# Interface variants of a minibinder against a HEPN AbiU2-like protein

The target is a HEPN AbiU2-like domain-containing protein from Burkholderiaceae.

Target sequence: MTKTIELDIPDVPAPTNPFLGYWGAQLVIGHFSESSKIITLSSTFVRCVFSAREDYLAATKHLCTAFQSTREMHLSELYRSIARFESCISSMYLAERAFVRLRRCDELSAESAAVINQEKPAFIAPTVTGKLKAARDTMEHIEELLAKGKLTEDLPYMVQPTGEEHPRTDPAQLADTVVVIDRLRIGEHVVRFAELAEWLGEMIVYVEKLRSLMPTRYTSTRGPH

Starting minibinder sequence: MRARLDSNDPALDFAAAIFLWMAGLPYELDDDTRDAEIEPDRDDDGELVLIVHFANGEELRIR

Predicted starting complex, target first:
Amino acid sequence: MTKTIELDIPDVPAPTNPFLGYWGAQLVIGHFSESSKIITLSSTFVRCVFSAREDYLAATKHLCTAFQSTREMHLSELYRSIARFESCISSMYLAERAFVRLRRCDELSAESAAVINQEKPAFIAPTVTGKLKAARDTMEHIEELLAKGKLTEDLPYMVQPTGEEHPRTDPAQLADTVVVIDRLRIGEHVVRFAELAEWLGEMIVYVEKLRSLMPTRYTSTRGPH
Amino acid sequence: MRARLDSNDPALDFAAAIFLWMAGLPYELDDDTRDAEIEPDRDDDGELVLIVHFANGEELRIR
Repeated sequence: MTKTIELDIPDVPAPTNPFLGYWGAQLVIGHFSESSKIITLSSTFVRCVFSAREDYLAATKHLCTAFQSTREMHLSELYRSIARFESCISSMYLAERAFVRLRRCDELSAESAAVINQEKPAFIAPTVTGKLKAARDTMEHIEELLAKGKLTEDLPYMVQPTGEEHPRTDPAQLADTVVVIDRLRIGEHVVRFAELAEWLGEMIVYVEKLRSLMPTRYTSTRGPH
Repeated sequence: MRARLDSNDPALDFAAAIFLWMAGLPYELDDDTRDAEIEPDRDDDGELVLIVHFANGEELRIR
């Protein structure tokens, strides 16, 4: 009996503005709200979103390298992928928390509040928060969960790229079944790659919105004395 | 992004079994694949490589 193993990991589009451009605009153009709290929360959000996307892409690349039809099995790439997905989820949770707190800052200018709060992003929904928190907490407290019997399955690893088996759909296909790897299992929790990509994509939209709040031109009022 | 592994010979059947085992999914190995011999080696950079020798003369290198 033959099987085909496929990876289904959606891409996450690049932001229009790179991280260095955002960081430089904060230092040079000076749309640093007068509040250090807002500056800290917004910079934390932006940094964590960029870090999470970088980790997602690296994890995807490592996983694809491990899953090749060759006589060279790169098992170390699978472990690197797992580590990068762990980091991705941790960064996404921190980004989500920073953004929730940013939205609630009384110090936001009316202009900033209008842009940030015009719509409620899906990535801060209680269900999304719950999934990211549960995954992050499980990864950080595995020894306690095992000691208390809170993990109900014997699995070789806490974080597993996994999926499910599907029957053949193409009559010309030679393999009897296809196994599609499309999710991460983290203890008893599941986070699909499509979910991560969707949430990251929306976070990037909000990074762009924050960038748009900064002045788009330089004024000469600070230059000459 | 998509990648694909087709289990269509003993070396690729063994690789698929490892991936399925690590995914917590069902896997199978036939007798010819189970009778493989494993030995350590080192690549040109001195890094450890496991060489799996199958009865049909094929190899799988694991790093």

All structures, and all judgments of whether an edit strengthens, weakens or preserves binding, are computed rather than measured.

## The binder helix and its flanking strands

The first mutant changes L to A at position 12 of the binder helix, where the leucine rests against target S69 and T70. The edit is annotated as affinity-neutral in the prediction, and the starting design remains the parent. A12 makes no lasting contact with the target, which suggests that the leucine's contact with this loop contributes little.

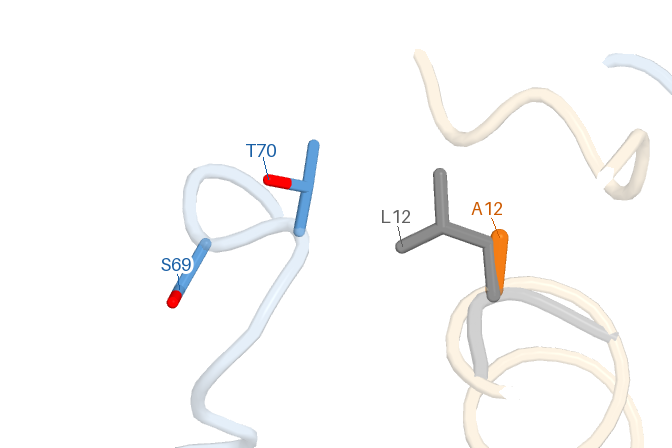
L to A at position 12, with the old side chain in gray, the new one in orange, and target S69 and T70 in blue. Each close-up shows one of several predicted models, with close polar atoms joined by dashes; the description keeps to bonds found in a majority of the models.

The next mutant combines L to Y at position 20 with L to V at position 25. Binder L20, in the helix, touches target K3, I5 and V179, while L25, in the following loop, touches target G163. Judged against the parent, the pair confers greatly diminished predicted binding and is dropped. No reliable bound structure emerges. Tyrosine may fit poorly against the two aliphatic residues, or valine may distort the loop, but the effects cannot be separated.

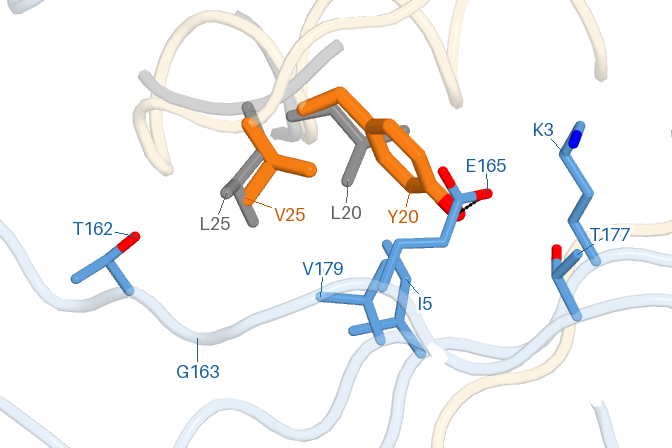
L to Y at position 20 and L to V at position 25, with target K3, I5, T162, G163, E165, T177 and V179.

R to E at position 63 reverses the charge at the end of binder strand 4. The arginine forms a salt bridge with target E72, lies against H74, and makes backbone hydrogen bonds with M73, L75 and S76. Predicted binding after the edit is tentatively unchanged, and the parent stays. E63 brings a like charge near target E72, and binder M1 loses its contacts, but the backbone bonds at position 63 persist and a hydrogen bond to target H74 appears. Main-chain pairing probably matters more here than charge.

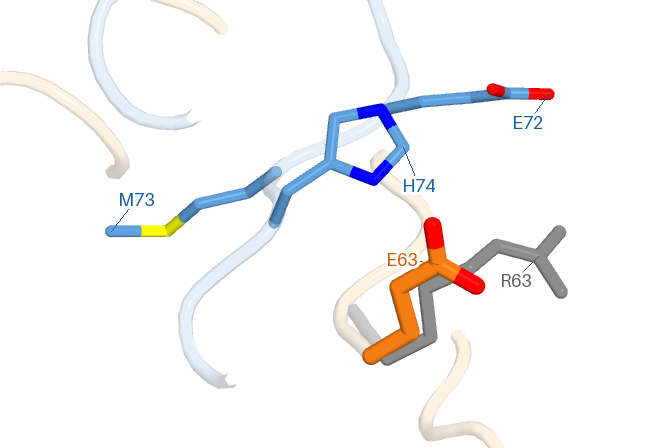
R to E at position 63, with target E72, M73 and H74.

At the end of the helix, A to T at position 23 is paired with G to N at position 24. Binder A23 contacts target T162 and forms a backbone hydrogen bond with it, while G24 only grazes target L155 and Q160. In this model, the edits appear to leave the binder worse at binding, and neither is kept. The mutant's placement is uncertain. A branched side chain may crowd the helix end, or the turn may need the flexibility of glycine.

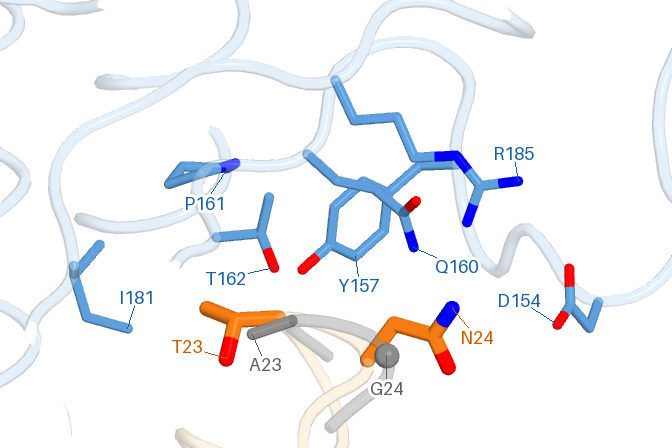
A to T at position 23 and G to N at position 24, with target D154, Y157, Q160, P161, T162, I181 and R185.

Another mutant carries R to M at position 2, in strand 1, and A to E at position 11, in the helix. Binder R2 forms salt bridges with target E6 and D8, and A11 touches target R71. According to the prediction, this mutant binds far worse than the parent, so it is set aside. It has no dependable bound arrangement to inspect. Both edits make the binder more negative, but neither can be singled out from this comparison.

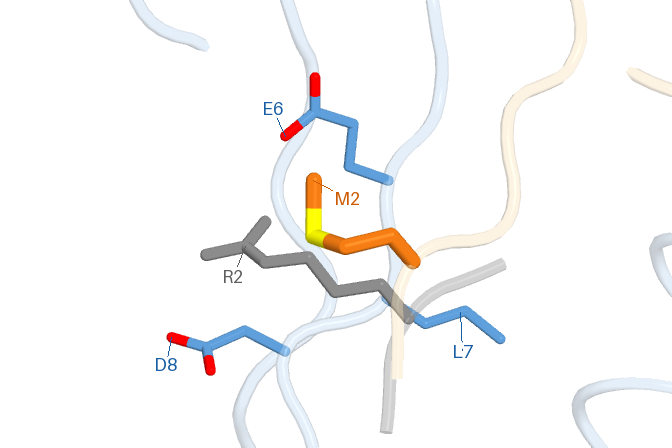
R to M at position 2, with target E6, L7 and D8.

Within the helix, A to M at position 16 accompanies M to L at position 22. Binder A16 scarcely reaches target I5, whereas M22 lies among target L75, L78, Y79 and Y157 and makes a backbone hydrogen bond to Q160. The computed annotation for the pair is affinity-neutral, leaving the parent in place. M16 now reaches target K3, T4 and I5, while L22 retains only target L78 and the Q160 bond. A gain at one site may offset a loss at the other, or both effects may be small.

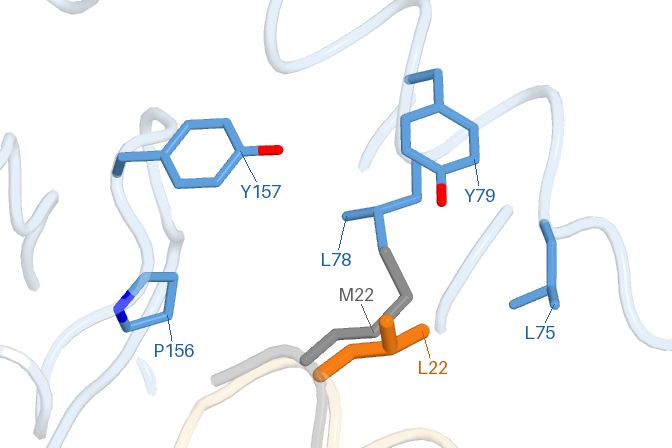
M to L at position 22, with target L75, L78, Y79, P156 and Y157.

A to P at position 11 alters the beginning of the helix, where the alanine sits against target R71. Judged against the parent, the edit confers improved predicted binding, and this mutant becomes the parent. P11 touches the same arginine, so the contacts do not explain the gain. Proline is often well tolerated in the first turn of a helix, and its ring may hold the backbone in a shape suited to binding.

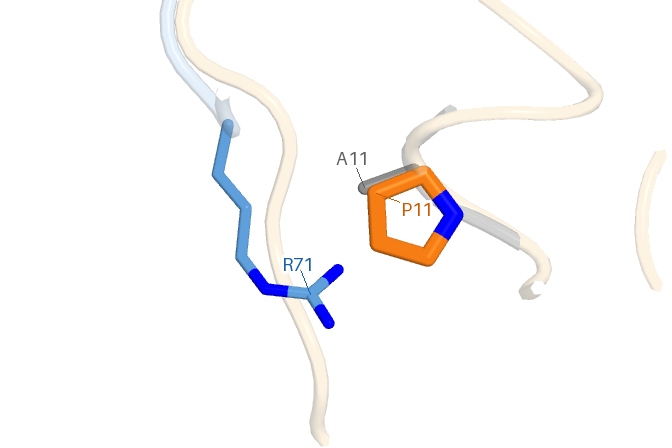
A to P at position 11, with target R71.

On that background, F to L at position 19 is combined with M to F at position 22. Binder F19 contacts target A66, F67, M73 and L78, and M22 contacts target L75, L78, Y79 and Y157. Modelled binding after these edits is tentatively improved, and both are carried forward.

L19 keeps target F67 and M73, while F22 keeps target L75, L78, Y157 and the backbone bond to Q160. Elsewhere, binder L5 gains target S69, binder I18 gains target L75, and binder R61 forms a salt bridge with target E72, although binder R4 and R63 each lose a contact. Moving the aromatic ring one helical turn may seat the helix better on this hydrophobic surface, but the credit belongs to the pair.

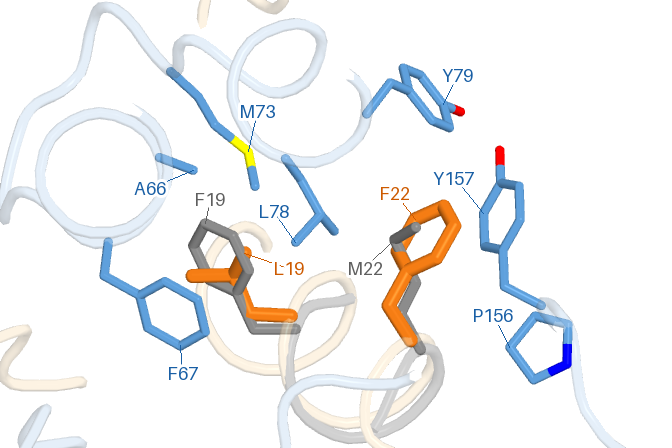
F to L at position 19 and M to F at position 22, with target A66, F67, M73, L78, Y79, P156 and Y157.

P to E at position 11 replaces the proline lying against target R71 with an acidic residue. In this model, the edit appears to leave the binder much worse at binding, and proline is retained. E11 still touches target R71 and adds a salt bridge with it, so the contacts alone would suggest the opposite outcome. The ion pair probably cannot repay the loss of backbone rigidity and the cost of stripping water from a carboxylate.

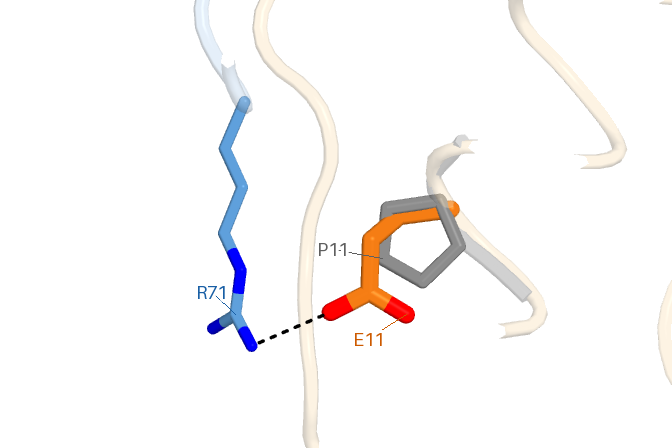
P to E at position 11, with target R71.

L to W at position 20 enlarges the helix residue that meets target K3, I5 and V179. According to the prediction, the mutant binds worse than the parent, and it is not kept. W20 holds all of those contacts and donates a hydrogen bond to target E165. Binder L25 and Y27 also gain contacts, while the salt bridge from binder R61 to target E72 disappears. The added bulk may shift the binder unfavorably, a reading consistent with the earlier mutant containing tyrosine here.

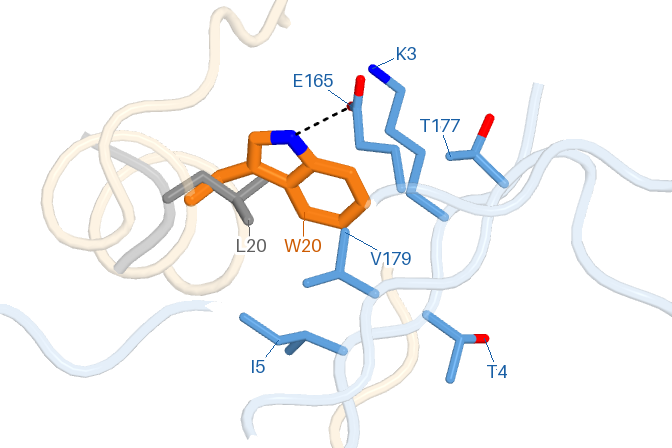
L to W at position 20, with target K3, T4, I5, E165, T177 and V179.

The next mutant introduces P to R at position 11 and W to R at position 21. In the parent, these helix residues touch target R71 and P156, respectively. The pair is annotated as strongly affinity-reducing in the prediction and is discarded. R11 puts a positive charge beside target R71, R21 has no stable partner, and the salt bridge from binder D9 to target R71 is lost. Repulsion, removal of the proline and loss of tryptophan packing could each contribute.

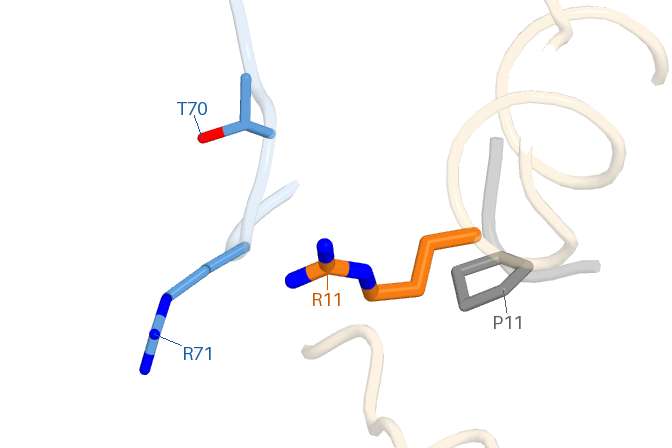
P to R at position 11, with target T70 and R71.

## Contacts along target residues 71 to 79

R to V at position 61 changes a strand 4 residue that pairs with the backbone of target R71 and M73, and both touches and forms a salt bridge with E72. Judged against the parent, the edit confers no appreciable change in predicted binding and is not adopted. V61 gives up the salt bridge but preserves the other contacts. Valine suits a strand, and, as at position 63, the backbone appears to do most of the work.

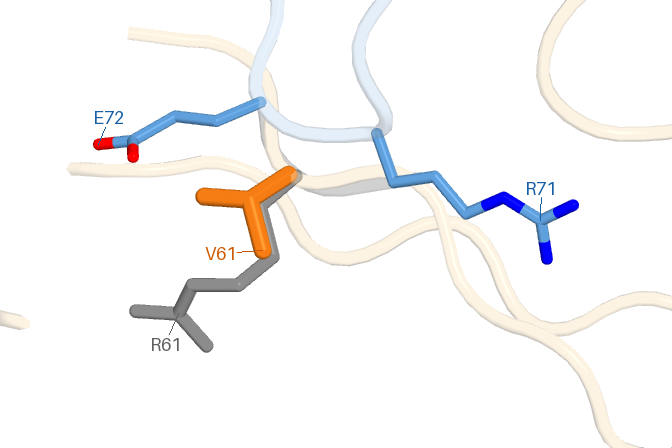
R to V at position 61, with target R71 and E72.

I to M at position 18 is tested with P to E at position 26. Binder I18, in the helix, contacts target M73 and L75, while P26, in a loop, only brushes target K3. Computed binding after the two edits is tentatively unchanged, so the parent stands. M18 keeps target M73 but loses L75, and E26 makes a backbone hydrogen bond to target K3. Methionine may preserve enough hydrophobic contact, although compensation between the edits is also possible.

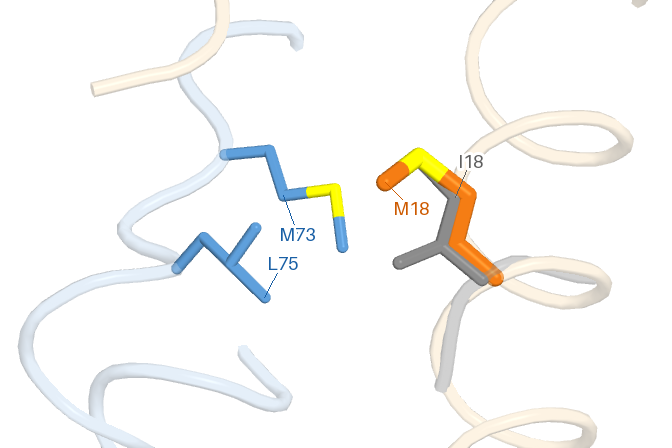
I to M at position 18, with target M73 and L75.

F to Y at position 22 adds a hydroxyl to the ring that sits among target L75, L78 and Y157. In this model, the edit appears to leave the binder no better or worse at binding, and phenylalanine stays. Y22 retains the existing contacts and also touches and hydrogen-bonds to target Y79. The site evidently has room for the hydroxyl, but the new bond may merely replace bonds to water.

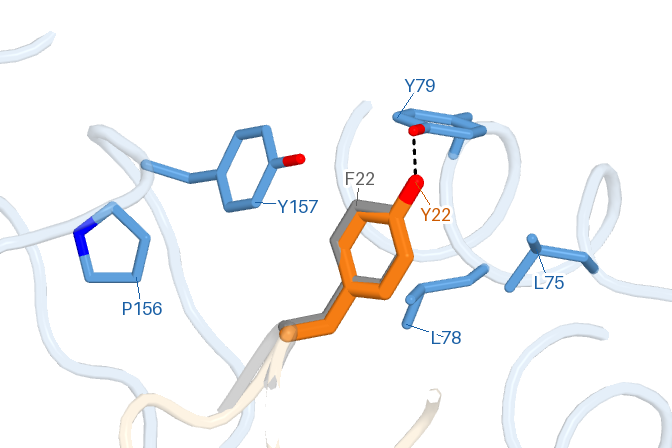
F to Y at position 22, with target L75, L78, Y79, P156 and Y157.

D to R at position 9 is combined with P to E at position 11. Binder D9, in the loop before the helix, forms a salt bridge with target R71, which binder P11 also touches. According to the prediction, this mutant binds worse than the parent, and neither edit is retained. E11 forms a salt bridge with target R71, while R9 places a like charge nearby. Repulsion is plausible, yet the decline is milder than with E11 alone, so it cannot be assigned to R9. The contacts do not explain that difference.

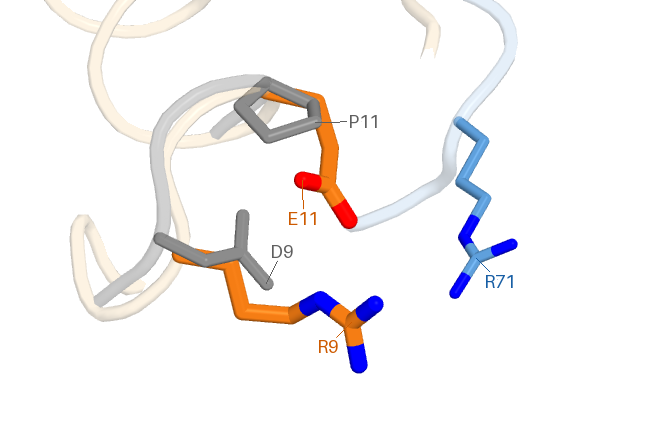
D to R at position 9 and P to E at position 11, with target R71.

## The paired strand edges

R to K at position 2 keeps the positive charge of a strand 1 residue that, in this parent, forms a salt bridge with target D8. The computed annotation is affinity-enhancing, and the mutant becomes the parent. K2 rests against target D8 without a salt bridge. Along the strand, binder M1 gains target K61, binder A3 gains target F67, and binder R4 forms a salt bridge with target E6. Lysine may let the strand settle better, although the M1 and A3 contacts also appear in a neutral mutant and are unlikely to explain the gain alone.

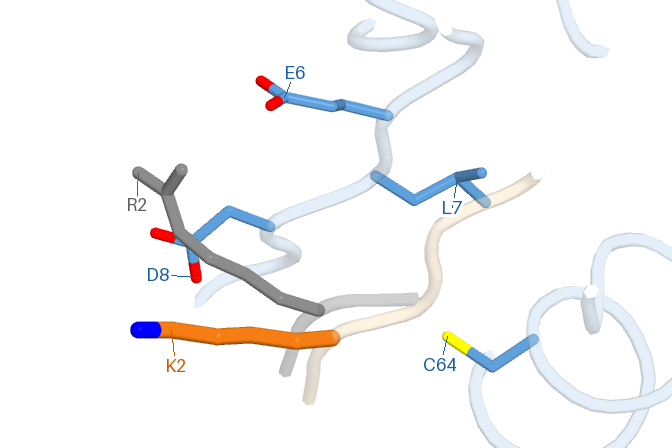
R to K at position 2, with target E6, L7, D8 and C64.

L to R at position 60 changes a strand 4 residue that lies against target R71. Judged against the parent, the edit confers sharply diminished predicted binding and is rejected. The mutant cannot be placed on the target with confidence. A likely reason is that it exchanges nonpolar packing for a positive charge next to the target's arginine, though disturbance of the binder's own fold is also possible.

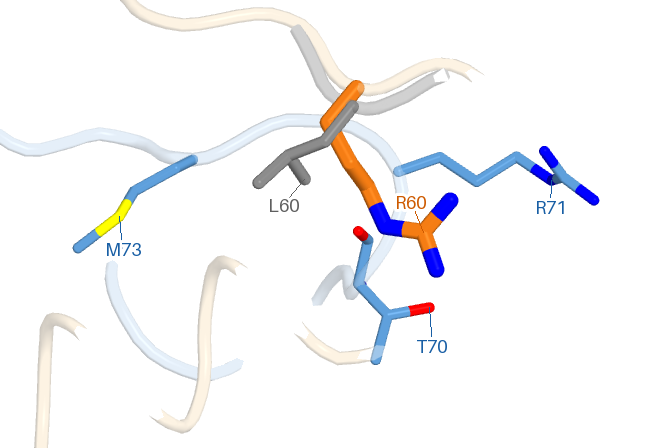
L to R at position 60, with target T70, R71 and M73.

L to R at position 5 alters a strand 1 residue that pairs with the backbone of target I5 and touches S69. Predicted binding after the edit is tentatively reduced, by a large margin, and leucine is kept. R5 maintains the pairing and hydrogen-bonds to the backbone of target F67. However, binder R4 loses its backbone bond to target S69, and binder M1 loses target K61. The long, charged side chain may be costly to accommodate and may displace its neighbors.

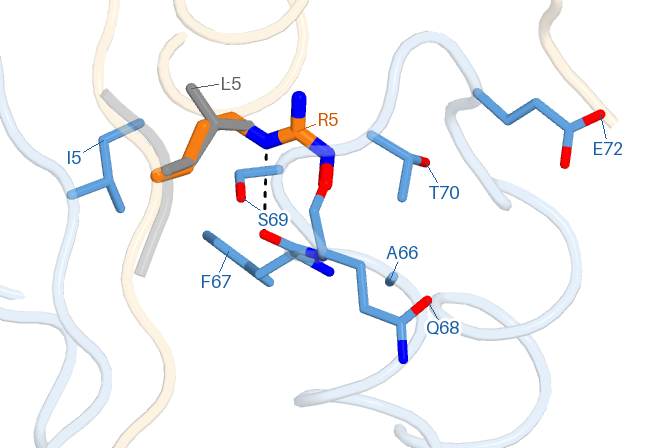
L to R at position 5, with target I5, A66, F67, Q68, S69, T70 and E72.

## The whole interface

The best design carries A to P at position 11, F to L at position 19, M to F at position 22 and R to K at position 2. It is predicted to bind far better than the starting design, and its interface is modelled with confidence.

Best design sequence: MKARLDSNDPPLDFAAAILLWFAGLPYELDDDTRDAEIEPDRDDDGELVLIVHFANGEELRIR

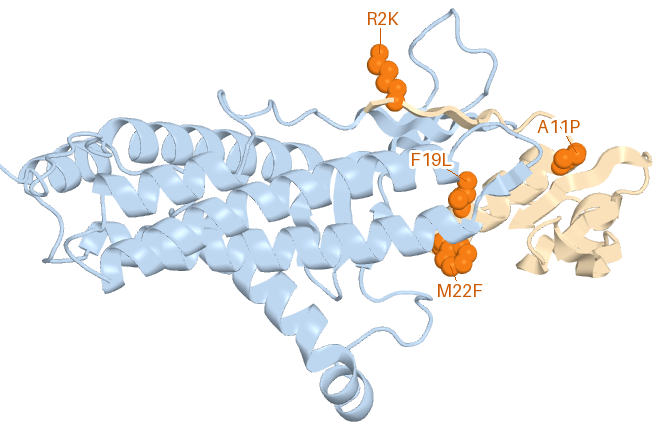
The final complex, with the target in pale blue, the binder in pale orange, and side chains that differ from the start as orange spheres.

The predictions favor a binder that pairs its backbone with two target segments. Binder positions 1, 3, 5 and 7 run along target K3 to I9, and positions 61 and 63 run along target R71 to S76. Positions 61 and 63 each tolerate losing a salt bridge while that pairing survives. On strand 1, lysine is preferred to arginine at position 2, and leucine is strongly preferred to arginine at position 5.

On the helix, the predictions favor hydrophobic side chains facing target F67, M73, L75, L78 and Y157. The preferred combination is leucine at binder position 19 with phenylalanine or tyrosine at 22, supported by a nonpolar residue at 18. Position 20 favors leucine over a large aromatic ring. Keeping binder W21, A23, G24 and L25 is prudent, although the evidence for each comes only from double mutants.

Around target R71, the favored arrangement is proline at binder position 11 and leucine at 60, with binder D9 and E58 supplying salt bridges. The predictions argue against a charged residue at 11 or arginine at 60. They also discourage trading a well-fitting nonpolar side chain for an extra polar bond, since mutants at positions 5, 11 and 20 each gain such a bond and still lose predicted affinity.